User: The target is a CheY-like two-component response regulator from Rhodospirillales.

Target sequence: MDKQTIDYSRYRILVVEDQPFVRRTIVQILGQIGFRDIAEADNGESAMFECIRVNPDLIVCDIDMKPVTGLQFLAHLRASTEAANPRAPVVFLTNHTESEIVKQAMALGVNGFVVKPPSFAALKERMDRLLGGR

Starting nanobody, numbered sequentially: QVQLQESGGGLVQAGGSLRLSCAASGRTSGINEMGWYRQAPGKERELVATITRRGSTNYADSVRGRFTIARDNAKNTVYLQMNSLNPEDTAVYYCNALVLGEDGRDRDNYWGQGTQVTVSS

All structures and effects on binding discussed here are computed estimates, not measurements.

Classify the predicted effect of binder mutations Asn96 to Leu and Glu102 to Phe: enhancing, neutral or detrimental? These CDR3 residues graze target Met106 and Glu125, respectively.

Reply: Strongly detrimental. No reliable binding mode emerges, and such light contacts don't explain why.

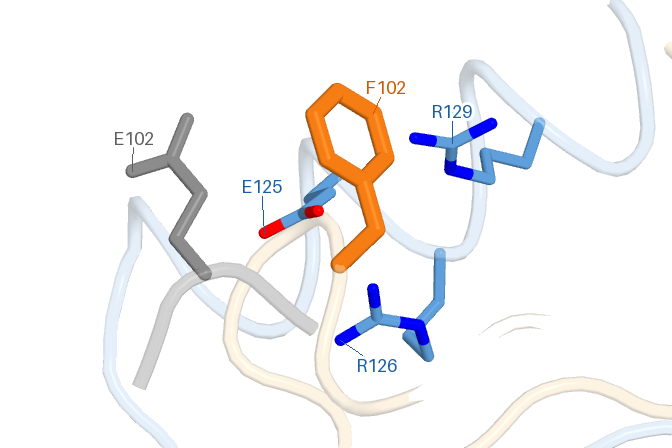
Glu102 to Phe, overlaid on the earlier pose near Glu125, Arg126 and Arg129, with the old side chain gray, the new orange and the target blue. Throughout, dashed lines are the polar contacts of just the one model drawn; the text counts only contacts that most of the models share.

User: Does Arg107 to Phe do anything to binding? The arginine hydrogen-bonds to target Thr97's backbone, rests on target Phe113 and pairs backbones with it.

Reply: Yes, predicted binding weakens greatly, leaving no dependable pose. A rigid ring may fit poorly where the flexible, polar arginine lies.

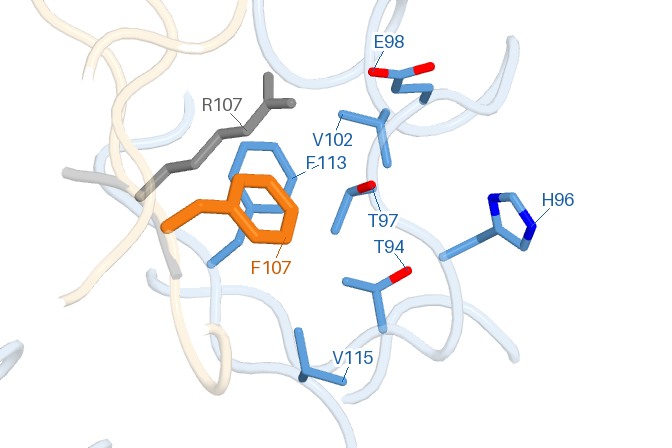
Arg107 to Phe, near target Thr97, Val102 and Phe113.

User: Do Arg27 to Asn and Asp106 to Trp weaken binding? Arg27, in CDR1, has no stable contact. Asp106 salt-bridges target Arg126 and hydrogen-bonds to target Val115's backbone.

Reply: Yes, severely, in the prediction, and the pose becomes uncertain. Losing the carboxylate is a plausible cause, though it isn't tested alone.

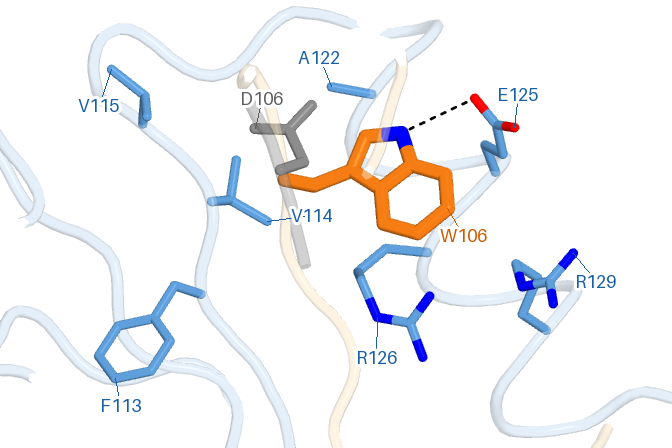
Asp106 to Trp, near target Val115 and Arg126.

User: Is Arg105 to Asn harmful or helpful? Arg105 lies against target Val115.

Reply: Very harmful, the prediction suggests, with no trustworthy pose. Short, polar asparagine may be unable to cover the valine as arginine's carbon chain does.

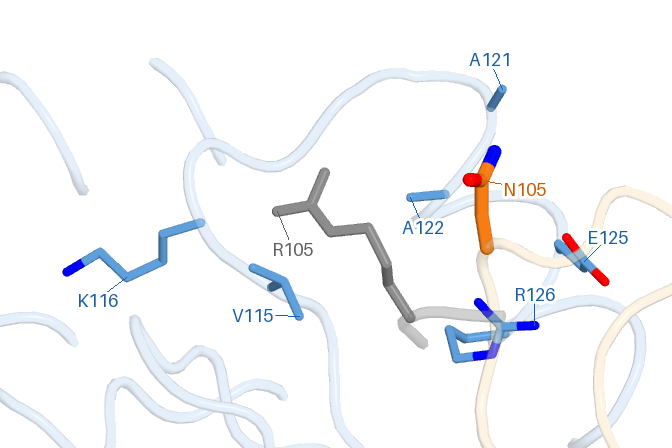
Arg105 to Asn, overlaid on the earlier pose near target Val115 and Ala122.

User: Determine whether binding rises after Leu98 to Met, at a CDR3 position without lasting target contact.

Reply: Yes, predicted binding rises, and this candidate becomes the running best. Methionine makes no lasting contact either, so the interface doesn't explain the gain.

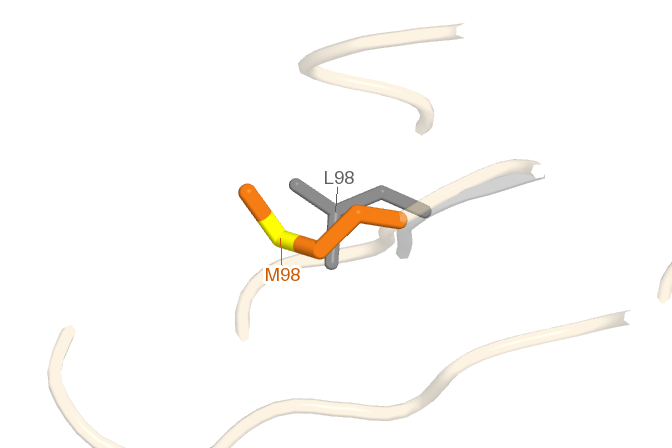
Leu98 to Met, with no target residue close enough to draw.

User: Would Val99 to Tyr with Arg107 to Ser make the binder better? Val99 brushes target Arg129, while Arg107 still lies on target Phe113, their backbones paired.

Reply: Probably not; it is predicted to be far worse, without a credible pose. Added bulk at 99 or lost packing at 107 could be responsible.

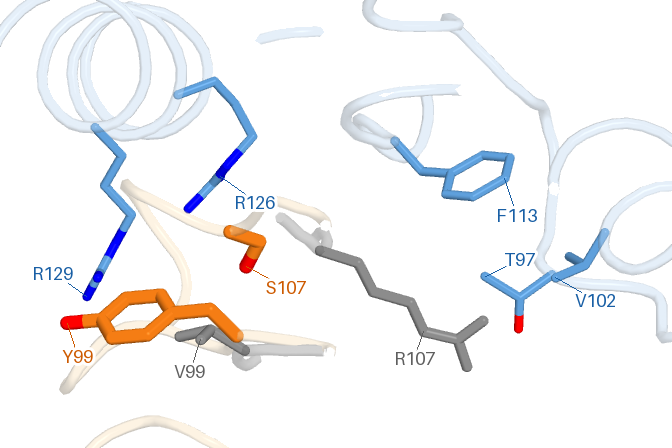
Arg107 to Ser and Val99 to Tyr, overlaid on the earlier pose near target Phe113 and Arg129.

User: How would you classify Gly30 to Ser with Asn109 to Phe? Gly30, in CDR1, stays off the target. Asn109 touches target Met106 and Asn111, pairing backbones with the latter.

Reply: Enhancing, as modelled, and both mutations enter the running best. Phe109 keeps those contacts and adds target Val110, Gly112 and Phe113, while Ser30 makes none. Binder Leu100 gains a backbone hydrogen bond to target Arg129, and Arg107 stops packing on Phe113. The ring plausibly fills a largely nonpolar patch, though its contribution isn't isolated.

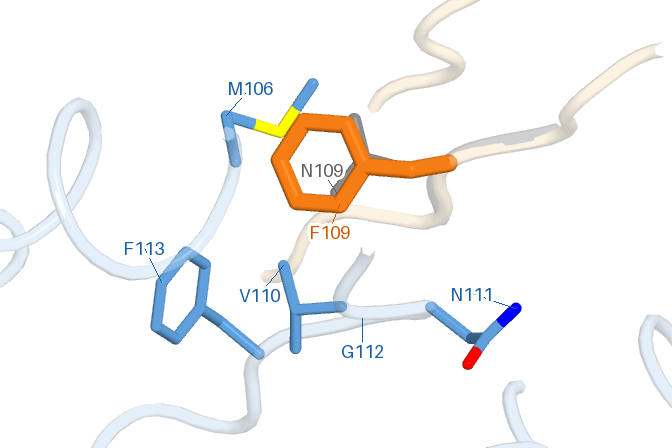
Asn109 to Phe, near target Met106, Val110, Asn111 and Phe113.

User: Do Leu100 to Val, Asp106 to Tyr and Arg107 to Tyr affect binding? The old residues bond to target Arg129, to Val115 and Arg126, and to Phe113, respectively.

Reply: Yes, predicted binding weakens sharply, and the pose shifts. Val100 loses contact. Tyr106 lies on target Val114, Glu125 and Arg126, while Tyr107 packs on Thr97 and Phe113, keeping its backbone pairing. Binder Glu33 gains a salt bridge to target Lys103, but the new contacts apparently cannot replace the lost ones, including Asp106's salt bridge and hydrogen bond.

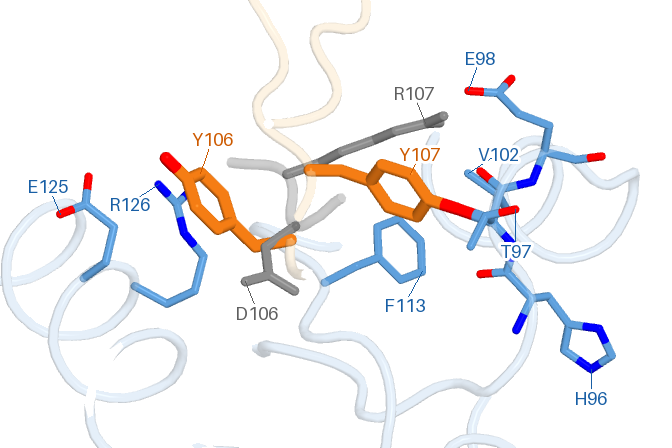
Asp106 to Tyr and Arg107 to Tyr, near target Thr97, Phe113, Glu125 and Arg126.

User: Do Leu100 to Tyr, Glu102 to Thr and Asp103 to Asn weaken binding? Leu100's backbone bonds to target Arg129, Glu102 lies against target Glu125 and bonds to it through its backbone, and Asp103 has no steady partner.

Reply: No, they are predicted to strengthen it, and all three join the running best. Both backbone bonds persist, Thr102 adds a hydrogen bond to Glu125, and Asn103 stays free. Relieving repulsion between the glutamates may help, but no single mutation can be credited.

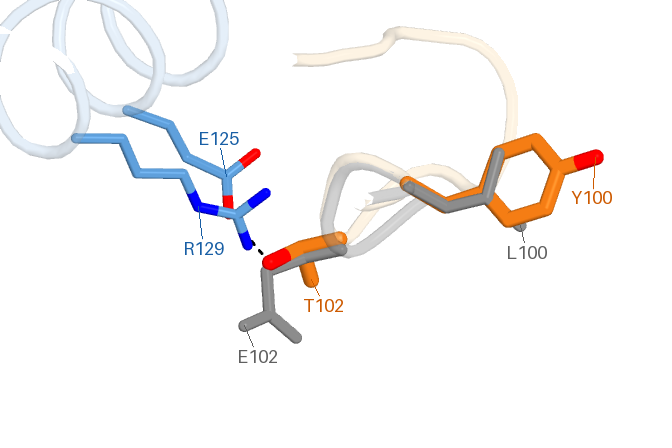
Glu102 to Thr and Leu100 to Tyr, near target Glu125 and Arg129.

User: Are Arg107 to Ser and Phe109 to Leu harmful or helpful? Arg107 pairs backbones with target Phe113, and Phe109 covers the patch around target Met106.

Reply: Harmful, going by the prediction. Both keep their backbone pairing, but Leu109 misses target Gly112, and binder Asp106 stops packing on target Arg126. The smaller side chains may fit less snugly.

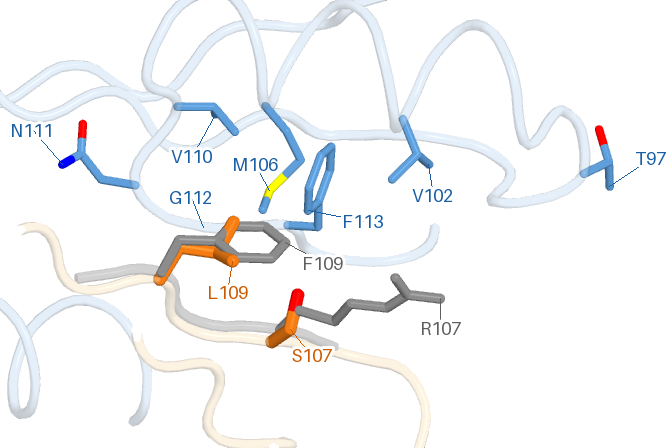
Phe109 to Leu and Arg107 to Ser, near target Met106, Gly112 and Phe113.

User: Determine whether binding rises after Gly101 to Ser and Asp106 to Gly. Gly101 skims target Glu125, Arg126 and Arg129; Asp106 holds target Val115 and Arg126.

Reply: No, predicted binding falls steeply, and no convincing pose remains. Glycine cannot form the salt bridge, and serine might also crowd the loop.

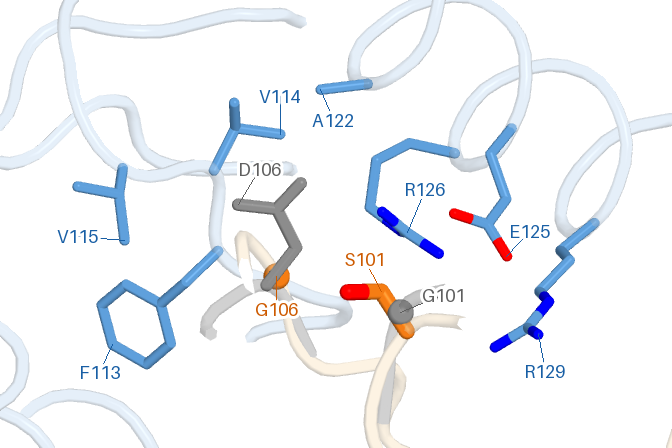
Asp106 to Gly and Gly101 to Ser, near target Val115, Arg126 and Arg129.

User: Would Val99 to Trp, Gly101 to Glu and Phe109 to His improve the binder? Val99 and Gly101 lightly touch the target helix bearing Arg129, and Phe109 fills the target's Met106 patch.

Reply: Probably not; the prediction is much worse, with no settled pose. Bulk beside the helix or a more polar ring in the patch could each contribute.

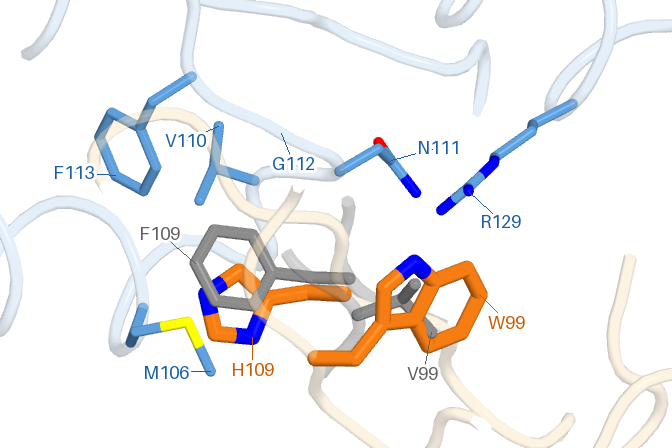
Phe109 to His and Val99 to Trp, near target Met106, Phe113 and Arg129.

User: Classify Arg27 to Asn with Arg105 to Leu. Arg27 now touches target Met1, and Arg105 rests on target Val115.

Reply: Neutral, as computed, so the running best stays. Asn27 loses its contact, and Leu105 just grazes target Thr97 and Val115. Given asparagine's earlier result at 105, nonpolar character may matter more there than charge.

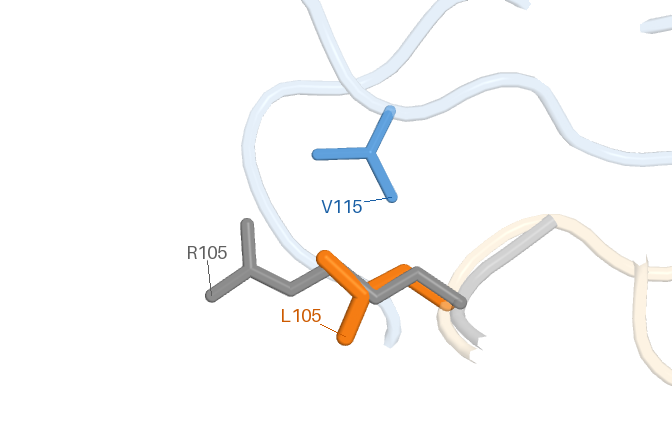
Arg105 to Leu, beside target Val115.

User: Does Phe109 to Trp do anything to binding? The phenylalanine contacts target Met106 and Val110 through Phe113.

Reply: Yes, it greatly weakens predicted binding. Tryptophan keeps those contacts, reaches target Val102 and Ala105, and adds hydrogen bonds to Val110 and Arg129, but binder Gln1 loses hold of Arg129. The contacts don't readily explain the drop; perhaps the larger ring strains the fit.

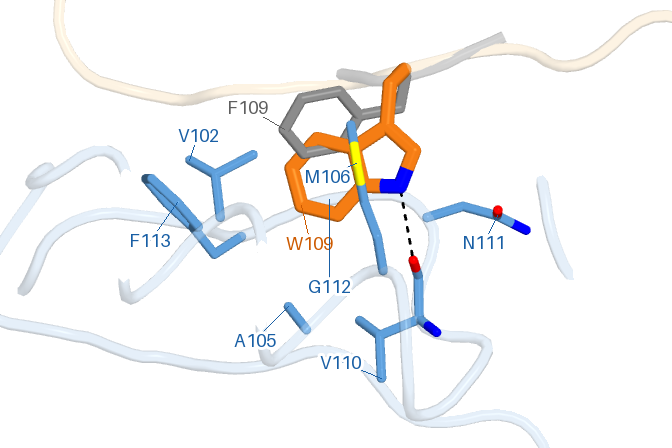
Phe109 to Trp, with the old binder overlaid on the new pose near target Val102, Ala105, Met106 and Phe113.

User: Does Asp108 to Tyr weaken binding? Asp108 salt-bridges target Arg126 and Arg129.

Reply: Yes, heavily, according to the prediction. Tyrosine still packs on both arginines, but the salt bridges vanish, as does binder Tyr100's backbone bond to Arg129. This positive pair likely needs an opposite charge.

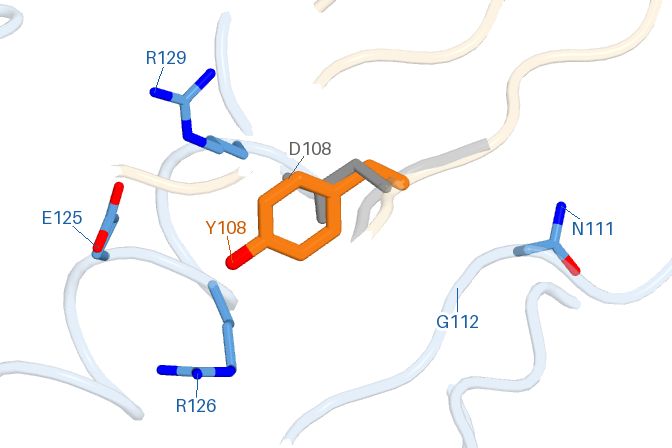
Asp108 to Tyr, near target Arg126 and Arg129.

User: Is Asn96 to Met harmful or helpful? Asn96 only brushes target Met106.

Reply: Neither, the prediction suggests. Methionine packs more fully on Met106, apparently to little effect, and isn't carried forward.

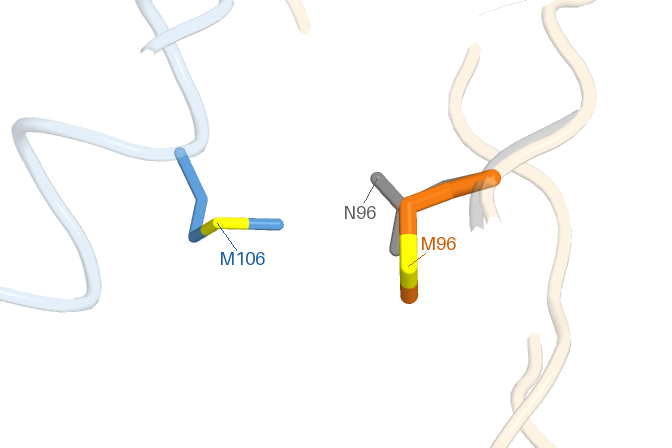
Asn96 to Met, beside target Met106.

User: Which design is best overall, and what does this target want?

Reply: The best carries Gly30 to Ser, Leu98 to Met, Leu100 to Tyr, Glu102 to Thr, Asp103 to Asn and Asn109 to Phe. Its predicted binding is far better than the starting design's, with a confidently modelled interface.

Final sequence: QVQLQESGGGLVQAGGSLRLSCAASGRTSSINEMGWYRQAPGKERELVATITRRGSTNYADSVRGRFTIARDNAKNTVYLQMNSLNPEDTAVYYCNAMVYGTNGRDRDFYWGQGTQVTVSS

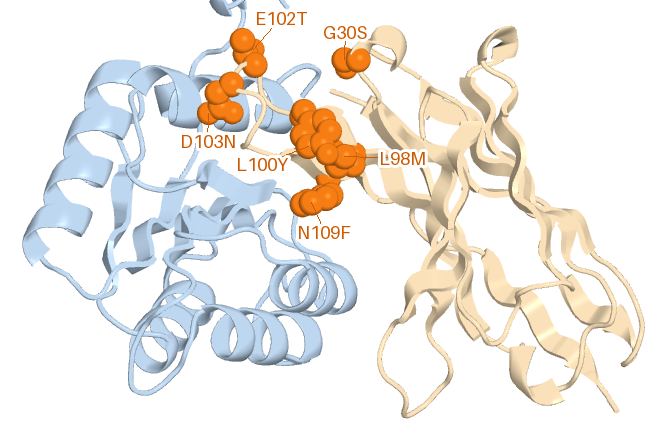
The final complex, with the target pale blue, the binder pale orange and the changed side chains as orange spheres.

The predictions favor an interface carried by CDR3. Aspartates at binder 106 and 108 meet target Arg126, with Asp108 also bridging Arg129. The backbones at 107 and 109 pair with target Phe113 and Asn111. Phenylalanine at 109 covers the target's Met106 patch, flanked by the binder's framework residues Tyr37 and Trp111.

They also favor arginine at 107, arginine or leucine at 105 over target Val115, and, tentatively, a neutral hydrogen-bonding residue at 102 beside target Glu125. They disfavor removing either aspartate, asparagine at 105, phenylalanine at 107 and tryptophan at 109. Larger residues at 99 and 101 are also suspect, though they appear only alongside other mutations.